The starting design is an antibody Fv set against CopZ, a copper chaperone from Sulfobacillus. Its heavy chain brings acidic side chains to a positively charged patch on the target, while its light chain rests on the neighboring helices and loop. Every structure and binding effect described here is a computed prediction, not a measurement.

The target sequence: MLTYDLKITGMHCVDCAHKVEAALQAVPGVTAAHVHYLKRRAQVTVENPTIVVDHLRQAVQAAGYDATPG

The starting design: VH: QVQLQQPGAELVKPGASVKLSCKASGYTSTDYDDHWVKQRPGRGLEWIGRIDSDTDFTKYNEKFKSKATLTVDKPSSTAYMQLSSLTSEDSAVYYCAREDLDSDDYEYYWGQGTTVTVSS VL: QAVVTQESALTTSPGETVTLTCRSSTGAITEETGVNWVQEKPDHLFTGLIGGTSNRFPGVPARFSGSLIGNKAALTITGAQTEDEAIYFCALQYDAGWVFGGGTKLTVL

Co-folded model of the target and the binder:
């Protein structure tokens, strides 16, 4: 299992953090995702090493936000 | 010991612009946001905005969107705020505050403030 | 637009416990909201005390604590000292920015 740490930009409220979290949790192969609103970060655990950070970033962008590797 | 250094005072004329600086020393974290705050007597504290040191993402209080412009120079660990079209309403003490996003205690540090006086 | 409300002034005595409160017009303050507490002393000396509602910063005396009480955030000073006479602001991290309360002037007599 691998854990990614992503910096999230564009979150303006706690509801935004929940949306980003849901978007990351919906990516196939993600076993856990937690978005920390106050730190503006997401910790994402994947079961499959073929899931790369770009897949996670694209999911965040599709939800209307942005992510960069931490 | 973290210190945020701000110039003590700026005297400016109405209609001019001023660029305020906030330089950090004793600080080694690379993940931080710099906030700017206005204080006038009897008016409390007003949040102006923040800027992310890595991405330059900015968020402004709507009241200050046309007044303030935030920038950072990461190599020198210095944040800047430019105030434009100055009026007497802009006479205030302006603070920077650095939010350490790496801190488990959600730490932030305040500068000593710059007193801006707008006089004709 | 959120309005953050604090007591305008409180008076206490050395050794007493005093609680300052911070409330939002838009609803309950939660752990995820995050409340910052900052102390202002003369001349415009600001010192951060509490971040994330309850996390005391390194070097801040243990008599300071932050908590949630009902729908409000609270700063409690257990065993107030004369040097604690100051203005205390809370700030909510709502909309990814800070919304300040009006500040509470604490007098220690």

Numbering runs sequentially along each chain. Heavy Asp31, Asp33, Asp52, Asp54, Glu99 and Asp104 form salt bridges with the target's Lys7, Lys39, Arg40 and Arg41. Heavy Tyr106 lies against target His36, Leu38 and Lys39, and light Glu32 meets target Val14 and His18. Each trial is compared with the reference, the best design so far.

## Trial 1: Heavy 57 and 59, light 34

What happens with glutamate in place of heavy Phe57, histidine in place of heavy Lys59 and tyrosine in place of light Gly34? The phenylalanine rests on target Thr9, while the lysine and glycine only graze His12 and Leu38, respectively.

The variant is expected to be a stronger binder and becomes the reference. Glu57 keeps Thr9, reaches His12 and hydrogen-bonds to the Gly10 backbone. His59 lies against His12, and Tyr34 covers Tyr37 and Leu38. Added contact surface may explain the gain, though this trial cannot divide the credit.

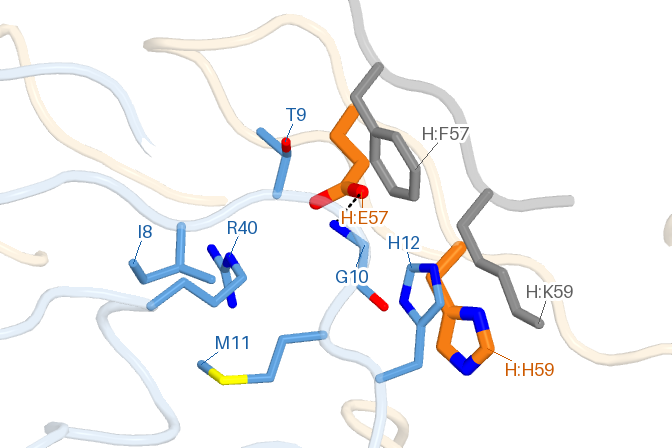
Glutamate at heavy 57 and histidine at heavy 59 near target Thr9, Gly10 and His12, with old side chains gray, new ones orange and target residues blue. Dashes in these pictures mark polar contacts in a single prediction; the discussion ignores those that don't recur across predictions.

## Trial 2: Heavy 99

How does tyrosine fare in place of heavy Glu99? In the reference, the glutamate just brushes target Leu38.

The mutation is computed to be unfavorable and is dropped. The ring makes only glancing contact with Leu38 and Lys39, and heavy Asp102 replaces Asp54 as the partner of target Arg41. Giving up an acid near a basic patch, for little packing, may be the cost.

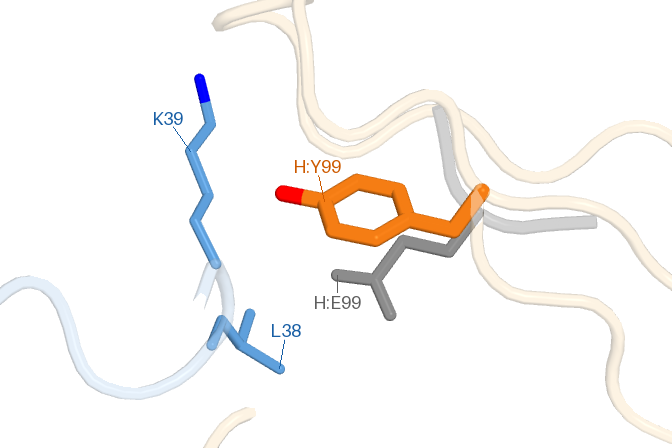
Tyrosine in place of heavy Glu99, with target Leu38 and Lys39.

## Trial 3: Light 95

What about asparagine in place of light Asp95, which sits against target Cys13?

This design is superior by the score and is carried forward. Asn95 only skims His12, Cys13 and Tyr37, while neighboring light Tyr94 gains contact with Val14. The contacts offer no clear explanation, although a neutral amide may suit a spot where the acid had no salt bridge.

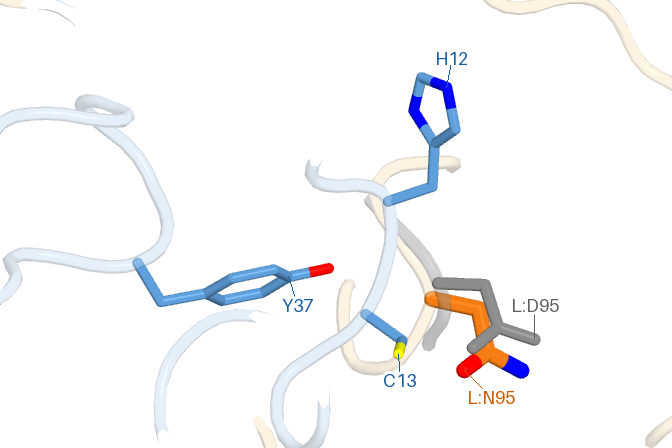
Asparagine in place of light Asp95, with target His12, Cys13 and Tyr37.

## Trial 4: Heavy 33

What does asparagine do in place of heavy Asp33, a salt-bridge partner of target Arg40?

The variant is far less likely to bind, by the model, and the aspartate stays. Asn33 hardly reaches Arg40. Since the two side chains are nearly the same shape, the missing charge is the likely cause.

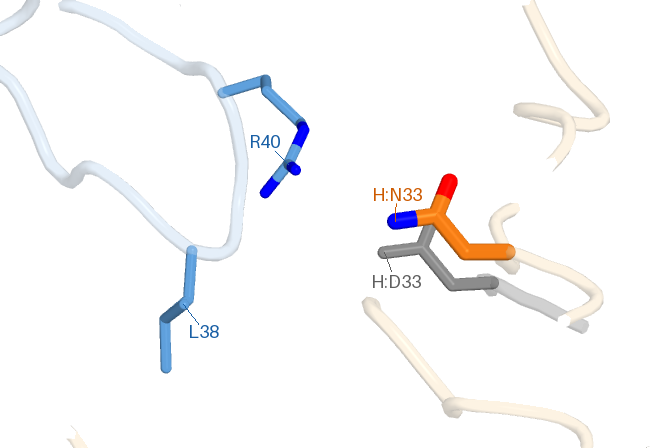
Asparagine in place of heavy Asp33, with target Leu38 and Arg40.

## Trial 5: Light 96

What comes of leucine in place of light Ala96, which contacts target His12?

The mutation is predicted to be helpful and joins the reference. Leu96 nestles among His12, Tyr37, Leu38 and Arg40, and its backbone hydrogen-bonds to Tyr37. Light Gln93 also engages Tyr37, and heavy His59 bonds to the Met11 backbone. The larger hydrophobic side chain probably fills space that alanine left open.

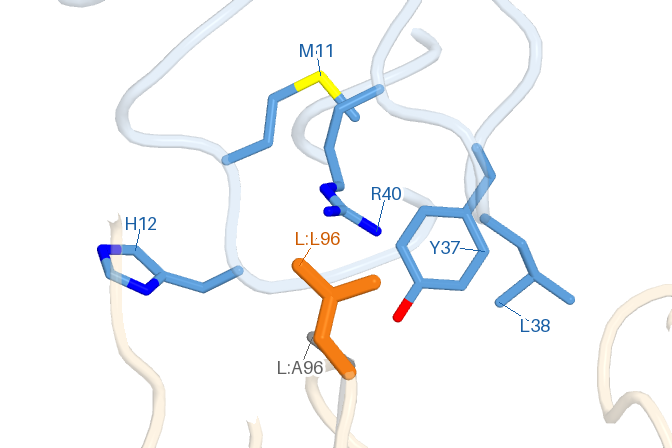
Leucine in place of light Ala96, with target His12, Tyr37, Leu38 and Arg40.

## Trial 6: Light 34

What if glycine returns in place of light Tyr34, which covers target Tyr37 and Leu38?

The result is expected to be a much weaker binder, so tyrosine is kept. Glycine has no lasting contact with the target, and light Gln93 loses Tyr37. This isolates one mutation from the first trial and suggests that the ring's packing matters greatly in the current design.

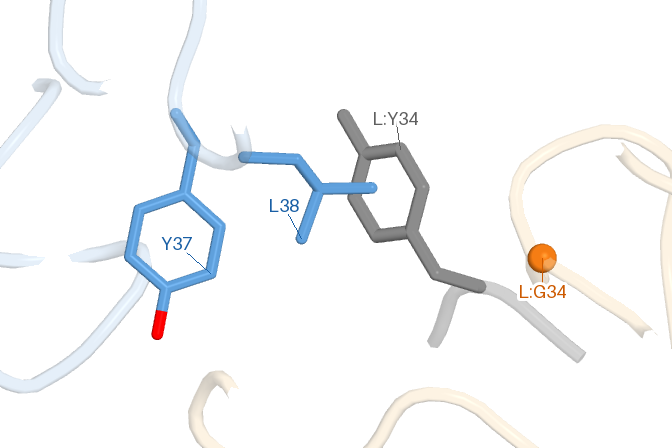
Glycine in place of light Tyr34, with target Tyr37 and Leu38.

## Trial 7: Heavy 57

How does valine do in place of heavy Glu57? The glutamate lies along target Thr9 and hydrogen-bonds to the Gly10 backbone.

Valine is inferior by the score and is set aside. It makes no stable target contact, and heavy His59 loses its bond to Met11. Valine seems too short to reach, and its side chain cannot accept a hydrogen bond.

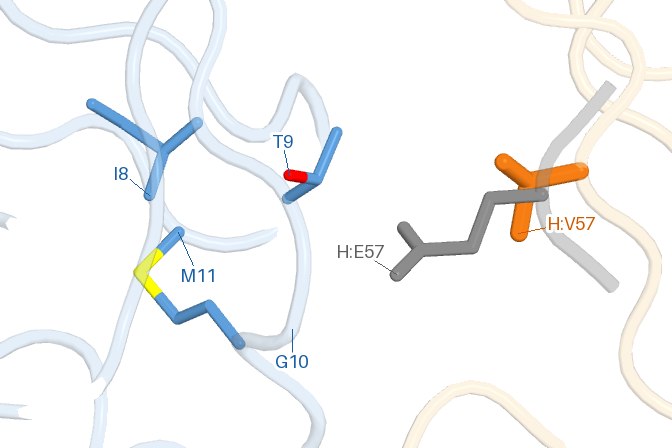
Valine in place of heavy Glu57, with target Thr9, Gly10 and Met11.

## Trial 8: Heavy 52 and 104, light 32

What follows from serine in place of heavy Asp52, methionine in place of heavy Asp104 and aspartate in place of light Glu32? Asp52 pairs with target Lys7 and Arg40, Asp104 pairs with Lys39, and Glu32 touches Val14 and hydrogen-bonds to His18.

The combination is computed to be highly unfavorable, and none of it is kept. Ser52 scarcely meets Arg40, while Met104 spreads over His36, Lys39, Arg41 and Gln43. Asp32 retains the glutamate's partners but sits near the like charge of target Asp15. Lost salt bridges and repulsion could both contribute.

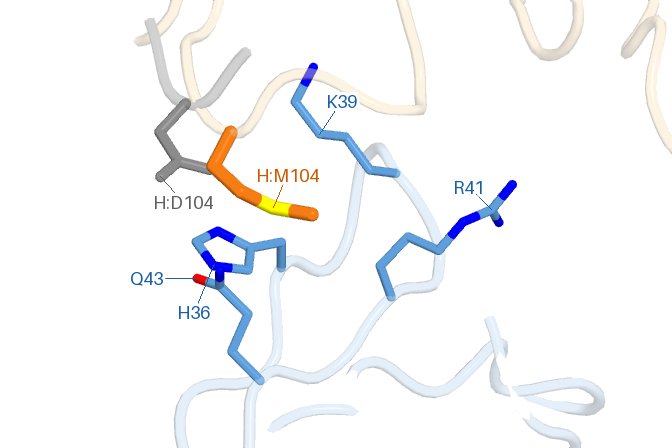
Methionine in place of heavy Asp104, with target His36, Lys39, Arg41 and Gln43, the old binder laid onto the new pose.

## Trial 9: Heavy 106

What is the effect of leucine in place of heavy Tyr106, which rests on target His36 and Leu38?

The swap is predicted to be harmless but brings no gain, so the reference stands. Leu106 lies against Leu38 and Lys39. Hydrophobic bulk appears sufficient here, even though heavy Asp104 loses its salt bridge and light Gln93 loses Tyr37.

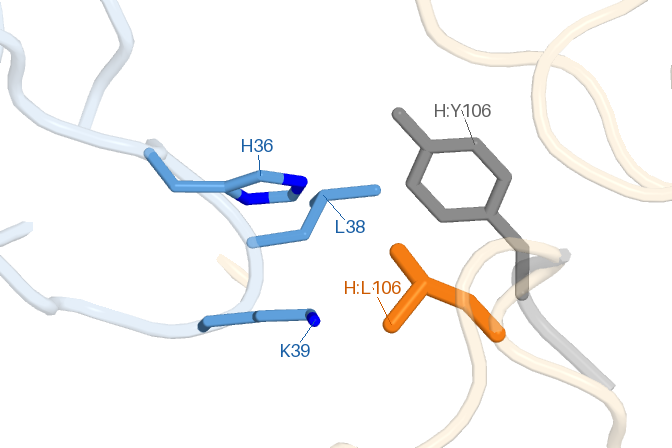
Leucine in place of heavy Tyr106, with target His36, Leu38 and Lys39.

## Trial 10: Heavy 54, 101 and 104

What happens on the heavy chain with threonine in place of Asp54, isoleucine in place of Leu101 and arginine in place of Asp104? The aspartates pair with target Arg41 and Lys39, respectively, and Leu101 holds Lys39 through packing and a backbone hydrogen bond.

By the model, this variant is much less likely to bind, and it is discarded. The binder takes a different pose: Thr54 is out of steady contact, Ile101 grazes His34 and His36, and the Arg104 backbone bonds to His18. Removing two acids and adding a base plausibly spoils the match to the positive patch, but no single mutation can be blamed.

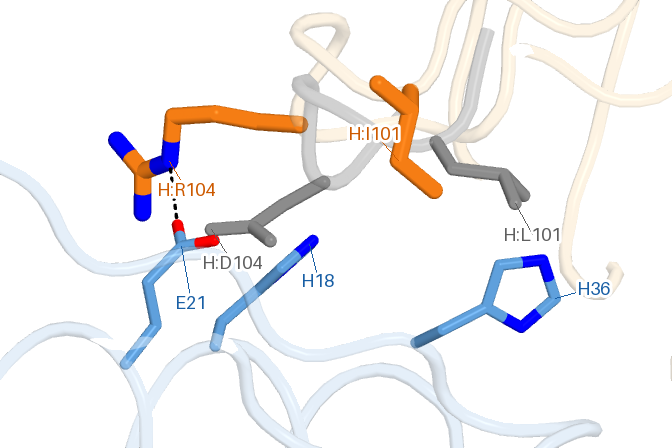
Isoleucine at heavy 101 and arginine at heavy 104, with target His18, Glu21 and His36, the old binder laid onto the new pose.

## Trial 11: Heavy 33

How does threonine fare in place of heavy Asp33, the acid facing target Arg40?

It is predicted to be very harmful and is not adopted. Thr33 makes only faint contact with Arg40, and nearby salt bridges rearrange. As with asparagine, a neutral polar group apparently cannot replace the charge.

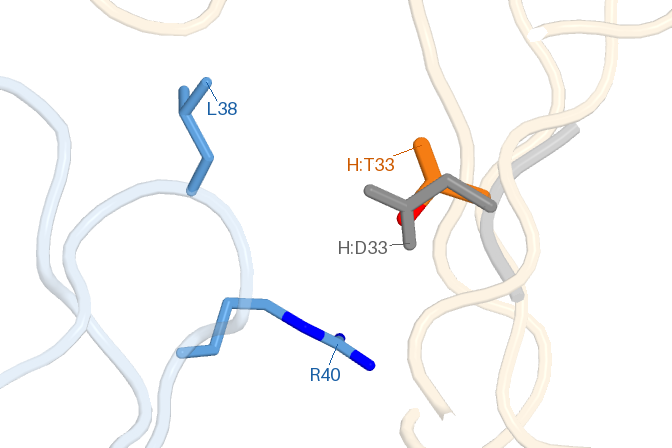
Threonine in place of heavy Asp33, with target Leu38 and Arg40.

## Trial 12: Heavy 104

What does leucine do in place of heavy Asp104, which forms a salt bridge with target Lys39?

The design is far inferior by the score, so aspartate remains. Leu104 merely brushes His36 and Lys39. The lost salt bridge may not be the whole story, since it also vanishes in trial 9 at no net cost. The negative charge itself, or aspartate's effect on loop shape, may matter.

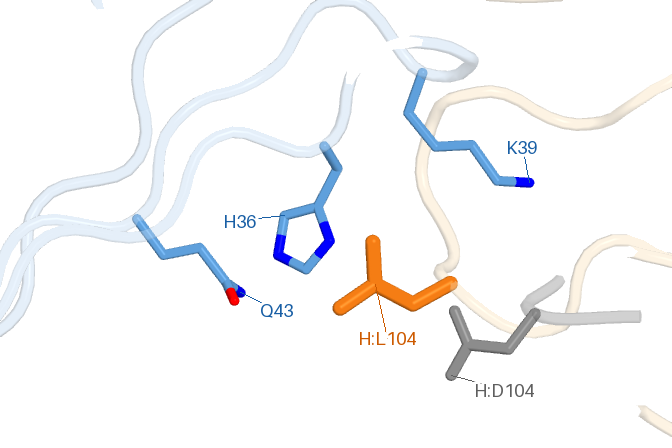
Leucine in place of heavy Asp104, with target His36, Lys39 and Gln43.

## Trial 13: Heavy 103

What about tryptophan in place of heavy Ser103, whose backbone hydrogen-bonds to target Lys39?

The variant is expected to be a weaker binder and is left behind. Trp103 spreads across His34 to His36 and Arg41 to Gln43, but the backbone bond disappears and heavy Asp52 and Asp54 lose their former salt bridges. The ring seems to win its broad contact by disturbing the polar network.

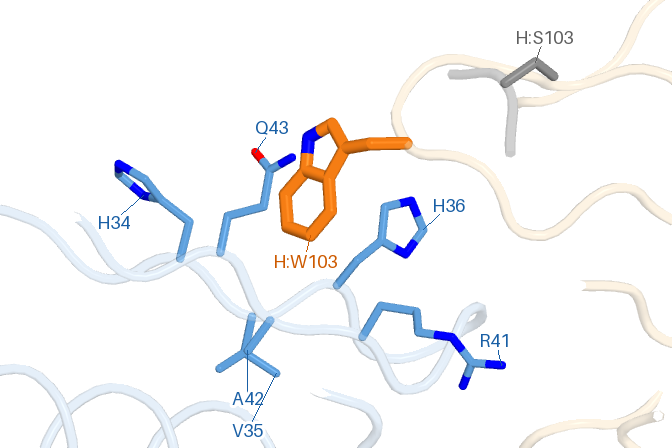
Tryptophan in place of heavy Ser103, with target His34 to His36 and Arg41 to Gln43, the old binder laid onto the new pose.

## Trial 14: Heavy 50

What comes of glutamate in place of heavy Arg50, which sits close to the like charge of target Arg40?

The mutation is computed to be strongly unfavorable, and arginine stays. Glu50 does form a salt bridge with Arg40, while heavy Leu101 lets go of Lys39. The contacts do not readily explain so large a loss. Perhaps Arg50 steadies the binder's own cluster of acids.

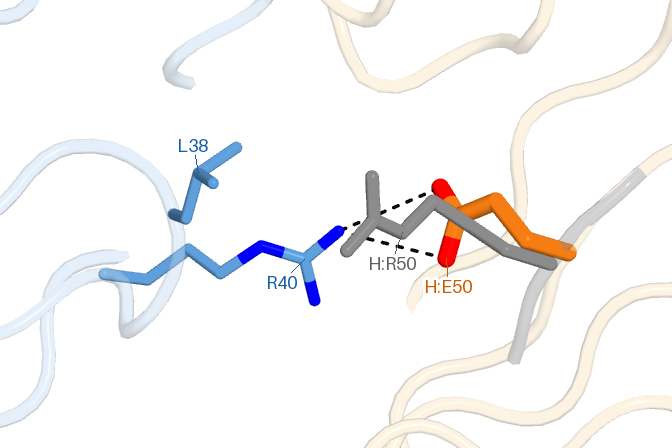
Glutamate in place of heavy Arg50, with target Leu38 and Arg40.

## Trial 15: Heavy 33

What happens with proline in place of heavy Asp33, the partner of target Arg40?

The model finds this variant far less likely to bind, and the reference holds. No reliable pose emerges, so there are no contacts to read. Proline removes the charge and may also distort the loop.

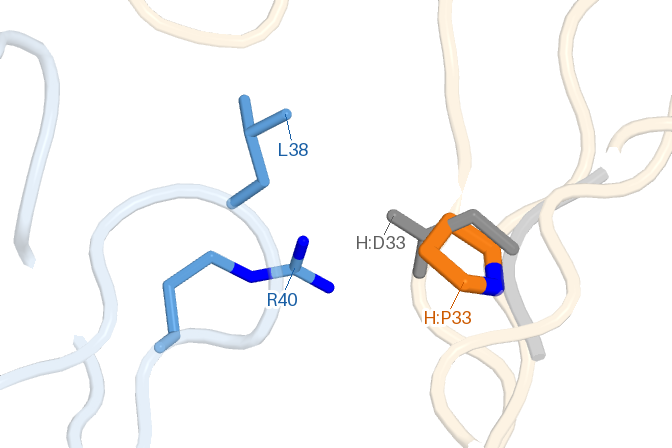
Proline in place of heavy Asp33, with target Leu38 and Arg40, the variant laid onto the earlier design's pose.

## Trial 16: Heavy 33 and 55, light 34

What follows from glutamate in place of heavy Asp33, serine in place of heavy Thr55 and arginine in place of light Tyr34? Asp33 pairs with target Arg40, Thr55 rests on Lys7 and Thr9, and Tyr34 covers Tyr37 and Leu38.

Together they are predicted to be severely harmful and are rejected. The binder's placement is too uncertain to interpret. Losing the tyrosine is a plausible cause, given trial 6, so whether glutamate alone could serve at heavy 33 remains open.

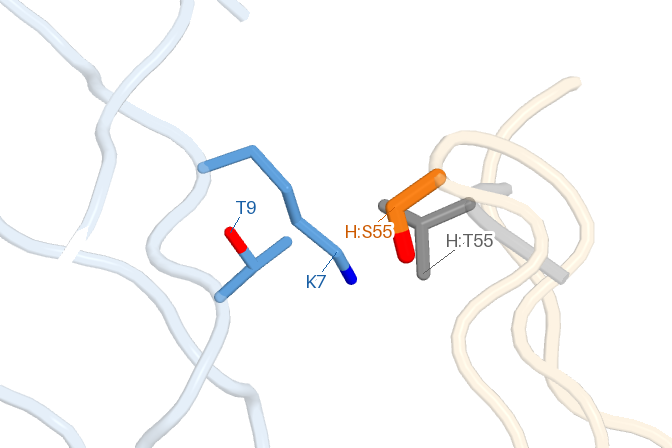
Serine in place of heavy Thr55, with target Lys7 and Thr9.

## What CopZ wants from a binder

The best design is the reference from trial 5, carrying heavy Glu57 and His59 and light Tyr34, Asn95 and Leu96. Its interface is modelled with confidence, and it is expected to be a much stronger binder than the start.

The final design: VH: QVQLQQPGAELVKPGASVKLSCKASGYTSTDYDDHWVKQRPGRGLEWIGRIDSDTDETHYNEKFKSKATLTVDKPSSTAYMQLSSLTSEDSAVYYCAREDLDSDDYEYYWGQGTTVTVSS VL: QAVVTQESALTTSPGETVTLTCRSSTGAITEETYVNWVQEKPDHLFTGLIGGTSNRFPGVPARFSGSLIGNKAALTITGAQTEDEAIYFCALQYNLGWVFGGGTKLTVL

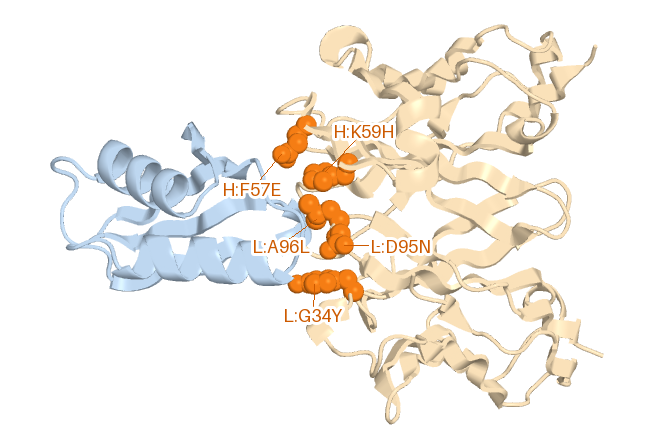
The whole final complex, with the target pale blue, the binder pale orange and side chains that differ from the start as orange spheres.

The predictions favor acids facing the target's Lys7, Lys39, Arg40 and Arg41. Aspartates at heavy 33 and 104 have the clearest support, while those at heavy 52 and 54 are changed only alongside other mutations. At heavy 57, glutamate's reach to the target's Gly10 backbone is preferred over a short valine.

Around target Tyr37 and Leu38, the predictions favor large packing side chains: tyrosine at light 34, leucine at light 96, and either at heavy 106. Near target Cys13, neutral asparagine at light 95 is preferred to aspartate.

They argue against stripping acids from the heavy loops, putting bulky rings at heavy 99 or 103, and reversing the charge of heavy Arg50, even when that creates a salt bridge.